The starting design is a nanobody that lies against the helices and adjoining loops of its target, a DUF2795 domain-containing protein from Haloferacales.

Target sequence: MTEEIKLSRLETELETPSYPADREDLSRTYAGTTVLYADGEEDLGELIDRVPQSTFEDPEDLFLAVQNALPIEAVGEPGQSDGDA

Starting nanobody: QVQLQESGGGLVQPGGSLRLSCAASGRYFSRYDLGWFRQAPGKGREFVASINSDGSITDYTDSVKGRFTISRDNAKNTMYLQMNNLKPEDTATYYCARFILWGYRYLEEYYIHWGQGTQVTVSS

Structure prediction before any mutation:
């Protein structure tokens, strides 16, 4: 499956599964689905496999976890230091 | 789903001040990165300001730096835009929205959950 989802549409796509849902089931469900953003792309199944939570209460819970798994510069992680040598 | 609602707009003279509010429903407000855009009649939406989830990082478009201050109160599920020394060029509908990626915080295509907008009019 070569399905591609823009990051801006990801939350809507994550509404399809039934919740609560397990990380393992969701990772398997979304394996081969590519999340596209301006600086790159990631496999959604692999993103889900990397999150620390093992279960997700609703689609927004999963979306926030996936958002945090994207590259640090893309998500603006607090405490990130720029410009220090 | 989060729902965002703006308030606090109005008619003000040049040099005046307004404080806009953006209230959110739902349980995840403290995890959201949020921002303000504005749209003047006949123009596209333009980035104004952004704030990360705990309020530690903010950014502003150049034309509002030093005059506008973005802030948030996560206990009240509310983000604010304090607008001082208002100018006629600030006249616009102001929208709040959640953005997905900090690195793209000035690009409207990376914002979701847009509010309905609140009108700010600066005229003498």
């Amino acid at each position: 499956m070569t399905e591609e989802i823009k990051l801006s549409r990801l939350e809507t796509e994550l509404e399809t599964p039934s919740y609560p849902a397990d990380r393992e089931d969701l990772s398997r469900t979304y394996a081969g689905t590519t999340v596209l953003y301006a600086d790159g792309e990631e496999d959604l199944g692999e993103l889900i496999d990397r999150v620390p939570q093992s279960t997700f209460e609703d689609p927004e819970d999963l979306f926030l976890a996936v958002q945090n798994a994207l590259p640090i510069e893309a998500v603006g992680e607090p405490g990130q230091s720029d410009g220090d040598a | 789903q989060v729902q965002l609602q703006e308030s606090g707009g109005g008619l003000v003279q040049p040099g005046g001040s307004l404080r806009l509010s953006c209230a959110a429903s739902g349980r995840y407000f403290s995890r959201y990165d949020l921002g303000w855009f504005r749209q003047a009649p006949g123009k596209g939406r333009e980035f104004v300001a952004s704030i990360n989830s705990d309020g530690s990082i903010t950014d502003y478009t150049d034309s509002v730096k030093g005059r506008f201050t973005i802030s948030r109160d996560n206990a009240k599920n509310t983000m604010y835009l304090q607008m001082n020394n208002l100018k006629p060029e600030d006249t616009a509908t102001y929208y709040c929205a959640r953005f997905i990626l900090w690195g793209y915080r000035y690009l409207e295509e990376y914002y979701i959950h847009w509010g309905q907008g609140t009108q700010v009019t600066v005229s003498s």

Numbering runs sequentially along each chain. In the binder's CDR1 loop, Y28, R31 and Y32 cover target L64 and an acidic patch formed by D58, E60 and D61. In CDR3, R98 pairs with target E11 and E60, I100 and L101 rest on a hydrophobic surface around target L7, and Y104 and Y110 reach target A38. All structures and outcomes here come from computation, and none has been measured.

## Step 1

Y28F+R31F+Y32N+G103Y replaces the binder's CDR1 partners of target D58, E60 and D61, along with a free glycine. By the model, the variant is less likely to bind and is dropped. Its placement is uncertain, but losing hydroxyls and a positive charge plausibly suits the acidic patch poorly.

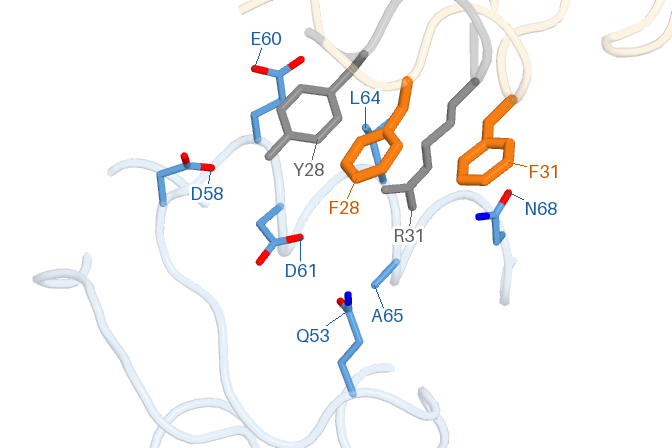
Y28F+R31F near target D58, E60 and D61, with old side chains gray, new ones orange and target residues blue. Here and below, any dashes link polar atoms that lie close in one sampled model; the description keeps to bonds found in a majority of the models.

## Step 2

N52S+I57L+F99L+G103S alters binder residues with no lasting target contact. The modelled likelihood of binding is essentially unchanged, so the starting design stays. S103 now lies against target I72 and P78, and L99 grazes target Q67, without evident net benefit.

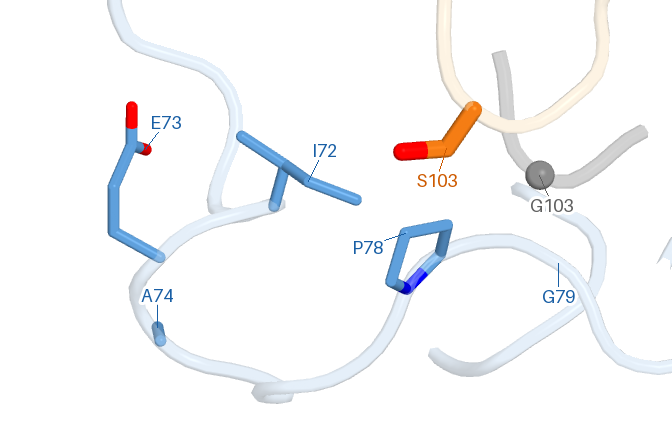
G103S near target I72 and P78.

## Step 3

In R31W+E109T, the outgoing arginine pairs with target D61, while the glutamate only brushes target S8. The model finds binding less likely, and the pair is discarded. No reliable structure emerges, though tryptophan could not keep the salt bridge.

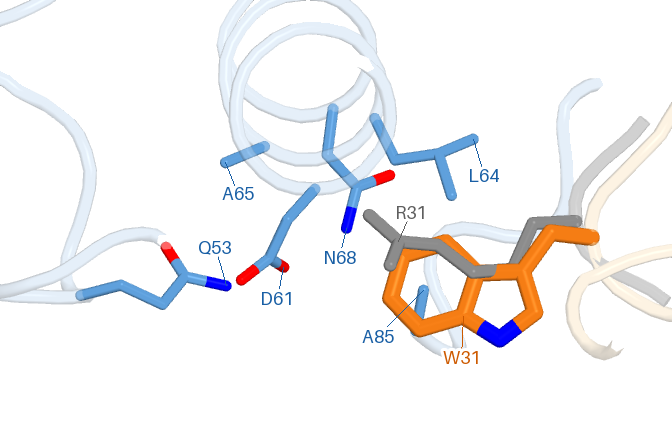
R31W near target D61 and L64.

## Step 4

Y28R+D33Y+I57L+G103S changes a tyrosine hydrogen-bonded to target D58 and three unengaged residues. This variant is more likely to bind, by the model, and becomes the best design so far. Binder R28 forms salt bridges with target E57, D58 and E60, and binder R27 also reaches E57, although R31 loses its bridge to target D61. The other new residues barely meet the target. Charge complementarity is therefore a plausible explanation, though no mutation is isolated.

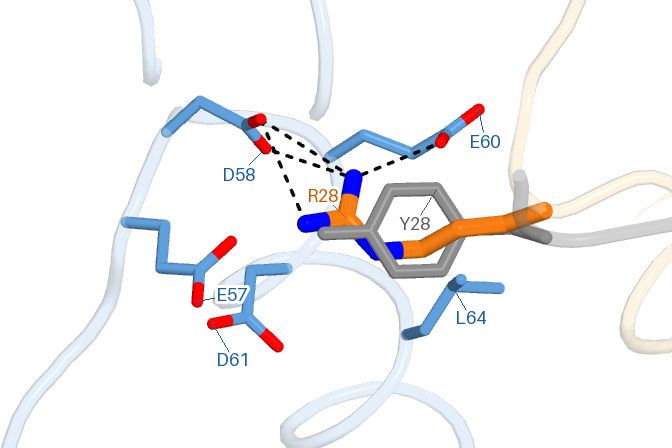
Y28R near target E57, D58 and E60.

## Step 5

R28G+Y104A removes that arginine from the acidic patch, together with a tyrosine hydrogen-bonded to target A38 and D39. Predicted binding becomes far less likely, and neither mutation is kept. The complex cannot be placed reliably, perhaps because separate parts of the interface are stripped at once.

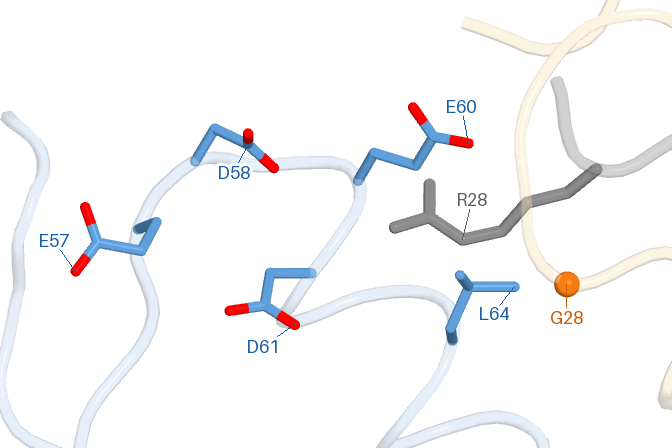
R28G near target E57, D58 and E60.

## Step 6

R31Y+Y33T+Y104K+I112K affects residues touching, respectively, target L64, Q67 (faintly), Y37 to D39, and S8 with F63. The model rates the variant far less likely to bind, and it is set aside. Its contacts are unresolved, but lysines may fit poorly against nonpolar surfaces, even on an acidic target.

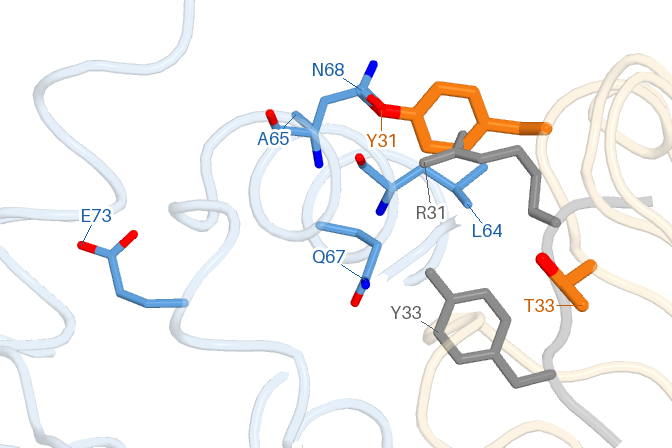
R31Y+Y33T near target L64, Q67 and N68.

## Step 7

L101Y enlarges a leucine resting on target L7 and L70. Binding is less likely by the model, so leucine stays. With no dependable pose, one can only suspect that the loop, as it stands, accommodates the ring badly.

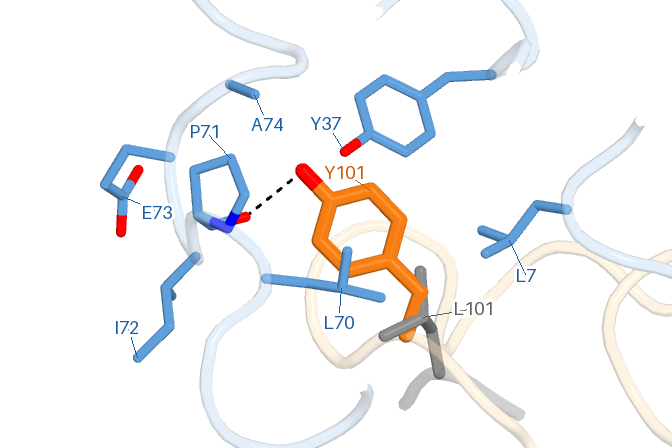
L101Y near target L7 and L70.

## Step 8

L57R+Y104F replaces a leucine skimming target Q80 and the tyrosine bonded to target A38 and D39. The result, far less likely to bind in the model, is dropped. Its geometry is uncertain; the missing hydroxyl may matter, but so may the added arginine.

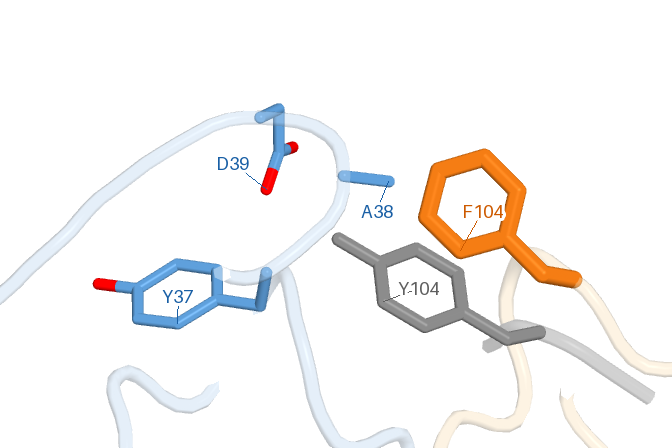
Y104F near target Y37, A38 and D39.

## Step 9

R98Y exchanges the arginine that bridges target E11 and E60. This mutation alone makes binding far less likely, according to the model, and is rejected. Although no clear pose results, the probable cause is that a neutral ring cannot pair with those carboxylates as arginine does.

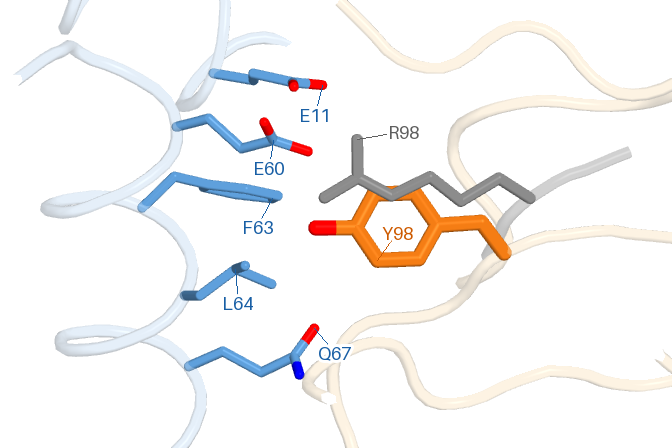
R98Y near target E11, E60 and F63.

## Step 10

Y33W+L57P+R98H+R105Q changes the same bridging arginine and three residues with little or no target contact. The model judges binding less likely, and the step 4 design remains. The new contacts are unknown, but histidine, short and mostly neutral, is probably a poor substitute for arginine.

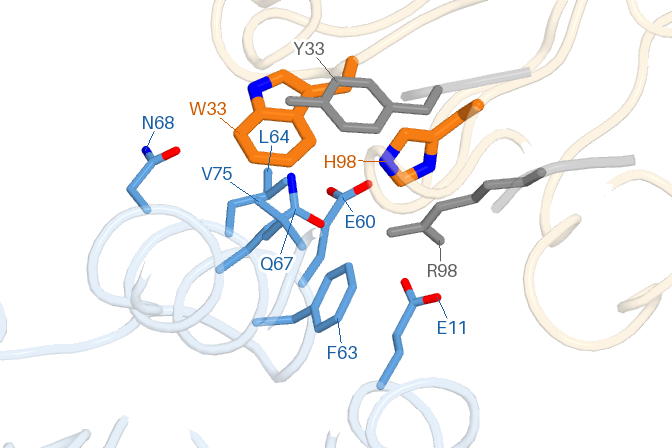
Y33W+R98H near target E11, E60 and Q67.

## Step 11

F99L+L101Y alters an unengaged phenylalanine and, again, the leucine on target L7 and L70. Together they make binding more likely by the model, giving a new best design so far. The binder shifts: Y101 hydrogen-bonds to the backbone of target L7 and adds contact with F63, while L99 just reaches target Q67. Binder R31 regains target D61, and R98 loses target E11. Since L101Y alone was unfavorable, the smaller residue at 99 may let the loop seat the tyrosine.

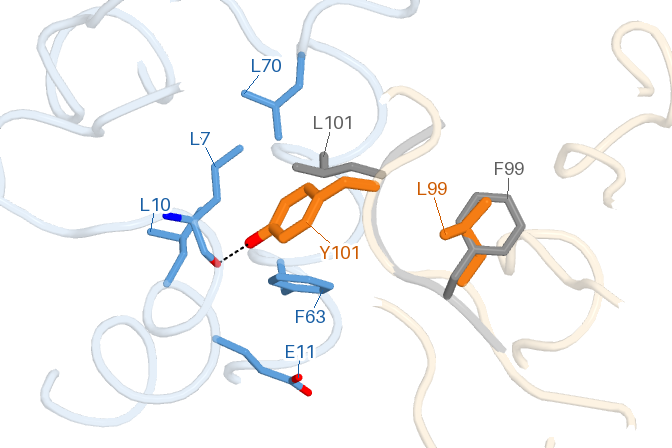
F99L+L101Y near target L7, F63 and L70, with the old binder laid onto the new pose.

## Step 12

Y33T+I100Y+Y104M+Y106F replaces residues that now touch, in order, target Q67 and N68; F63; L7, A38 and V75; and A74 and P78. The variant is far less likely to bind, by the model, and is discarded. Without a trustworthy structure, the cause cannot be assigned.

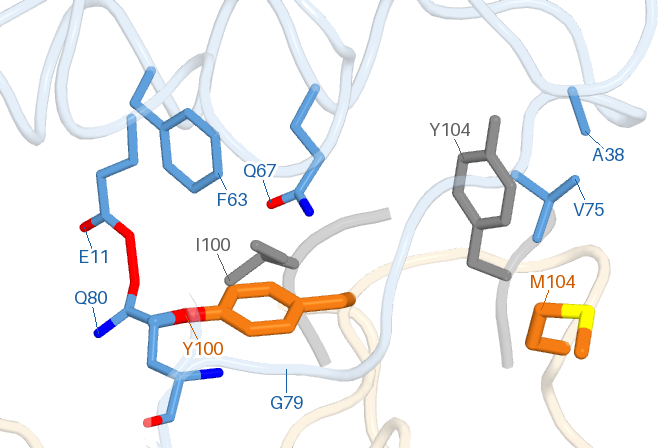
I100Y+Y104M near target A38, F63 and V75.

## Step 13

Y104S shrinks the tyrosine that lies on target L7, A38 and V75 and bonds to the A38 backbone. The model finds this design far more likely to bind, and it is carried forward. Serine scarcely touches A38, but the binder repositions: R98 recovers target E11, I100 meets target L7 and S8, and S103 and R105 give up hydrogen bonds to the target loop spanning I72 to V75. Despite its own contacts, the tyrosine may have obstructed a better overall fit.

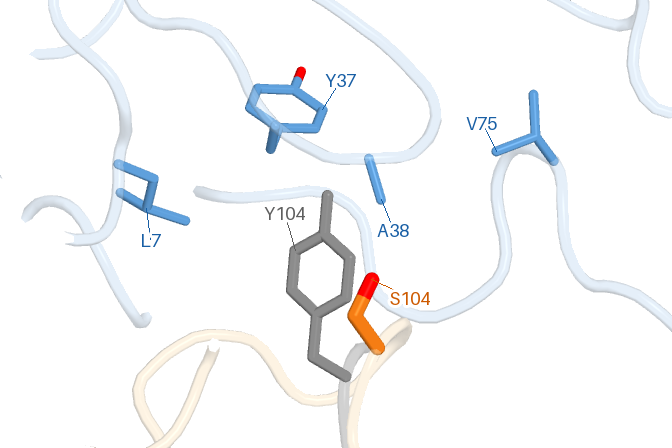
Y104S near target L7, A38 and V75.

## Step 14

S104F+L107G changes two residues in marginal contact with target A38. Modelled binding is far less likely, and both are left as they were. In the shifted complex, F104 leans on target V75, and binder Y101 loses the hydrogen bond it had acquired with target D39. Bulk at 104 may displace the loop, although glycine's flexibility could contribute.

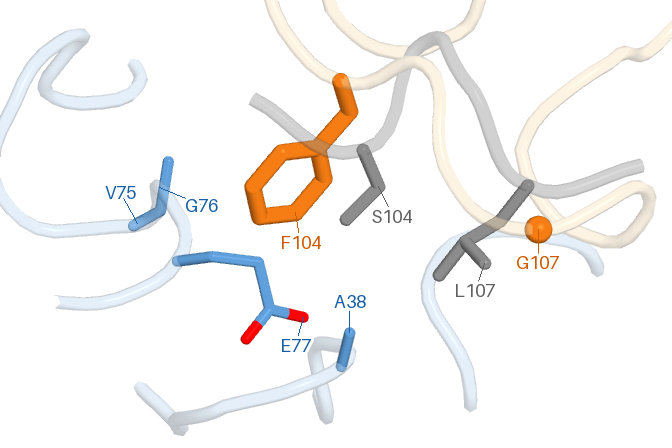
S104F+L107G near target A38 and V75.

## Step 15

R28N+Y33L+Y101F+Y110V replaces the arginine on the acidic patch and tyrosines hydrogen-bonded to target N68, D39 and A38, respectively. By the model, binding is far less likely, and the set is rejected. N28 hydrogen-bonds to target E60 but forms no salt bridge, L33 retains only target Q67, F101 only target L7, and V110 disengages. The combined loss of polar contacts is the likely cost.

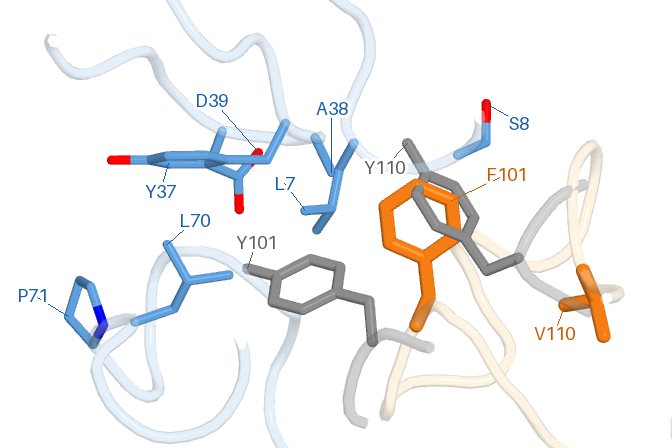
Y101F+Y110V near target L7, Y37, A38 and D39.

## Step 16

S103M+R105P alters a serine bonded to the backbone of target I72 and an arginine grazing target E73. The pair makes binding more likely in the model and gives the best design so far. M103 spreads along target P71 to A74, while P105 makes no persistent contact and binder Y33 loses its bond to target N68. Methionine's broader packing may help, as may stiffening of the loop by proline.

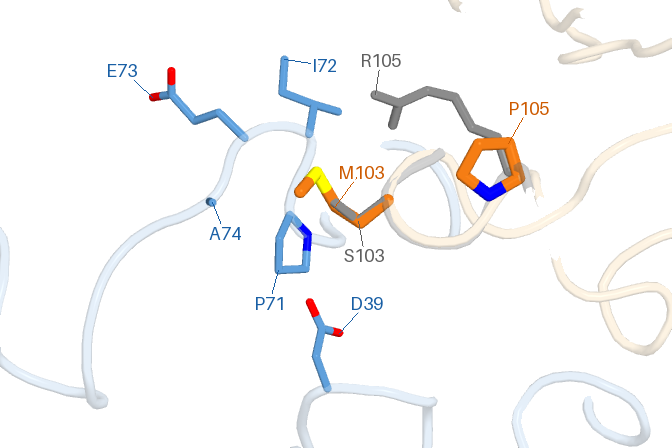
S103M+R105P near target P71, I72, E73 and A74.

## Step 17

Y33F+I100L makes conservative changes to a tyrosine on target Q67 and an isoleucine on target L7 and F63. The model rates binding far less likely, so neither is adopted. F33 still meets Q67, whereas L100 loses L7 and gains a backbone bond to Q67. Binder Y101 and M103 also lose some packing. Isoleucine's shape may matter, but these modest changes do not fully explain so large an effect.

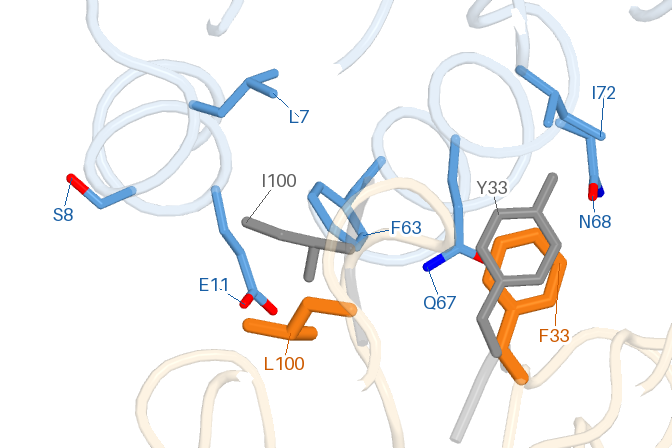
Y33F+I100L near target L7, F63 and Q67.

## Step 18

R27N+I100Y replaces an arginine paired with target E57 and D58, and the same isoleucine. The variant is less likely to bind, by the model, and is not kept. Y100 covers target L7, S8, F63 and Q67, but N27 detaches and binder R28 loses its bridge to E57. Weaker charge pairing may outweigh any benefit from the ring.

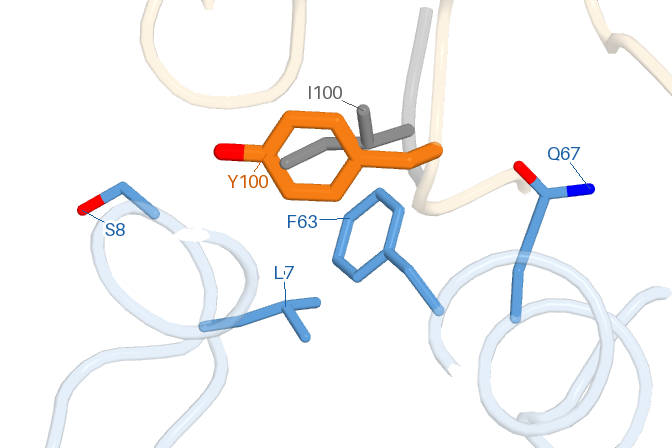
I100Y near target L7, S8, F63 and Q67.

## Step 19

R28Y+S104Y restores two starting tyrosines in place of the arginine on the acidic patch and the serine beside target A38. Binding becomes far less likely in the model, and the reversions are discarded. Y28 trades salt bridges for a hydrogen bond to target D58, and Y104 rests on target A38 and D39. Lost charge and renewed bulk would both fit the earlier steps.

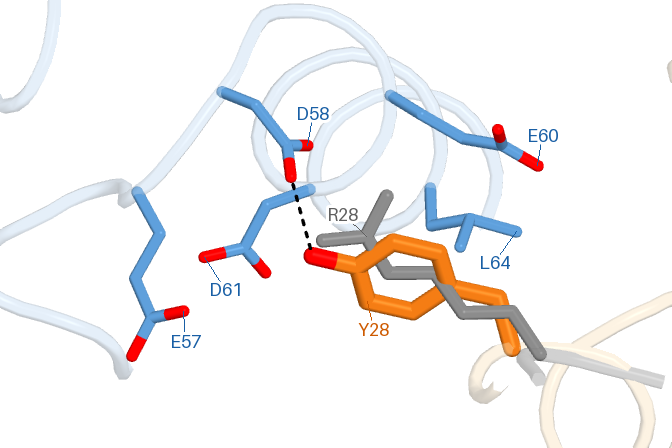
R28Y near target E57, D58 and E60.

## The resulting design

The best design overall is that of step 16, which is far more likely to bind than the start, by the model. It carries Y28R+D33Y+I57L+F99L+L101Y+G103M+Y104S+R105P.

Final nanobody: QVQLQESGGGLVQPGGSLRLSCAASGRRFSRYYLGWFRQAPGKGREFVASINSDGSLTDYTDSVKGRFTISRDNAKNTMYLQMNNLKPEDTATYYCARLIYWMSPYLEEYYIHWGQGTQVTVSS

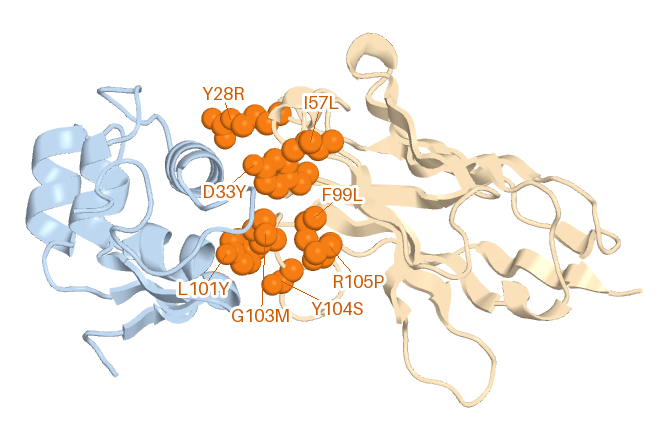
The final complex, with the target pale blue, the binder pale orange and side chains that differ from the start as orange spheres.

The predictions favor a binder that meets the target's acidic residues with arginine: R27 and R28 at the patch around target E57 and D58, R31 at target D61, and R98 between target E11 and E60. Binder Y32 supports this region at target E60 and L64. Beside it, the favored pattern is isoleucine at 100 against target L7 and F63, and tyrosines at 101 and 110, which combine packing on target L7 and Y37 with hydrogen bonds to D39 and A38. Y101 is favored only in company with L99, and methionine at 103, tested together with P105, covers the target's P71 to A74 loop.

Binder position 104 does best with a small serine, even at the expense of direct contacts. The predictions argue against bulk there and against replacing R98. Less directly, since those mutations came in groups, they also argue against neutralizing the CDR1 arginines, reshaping I100 or removing the hydrogen-bonding tyrosines at 101 and 110.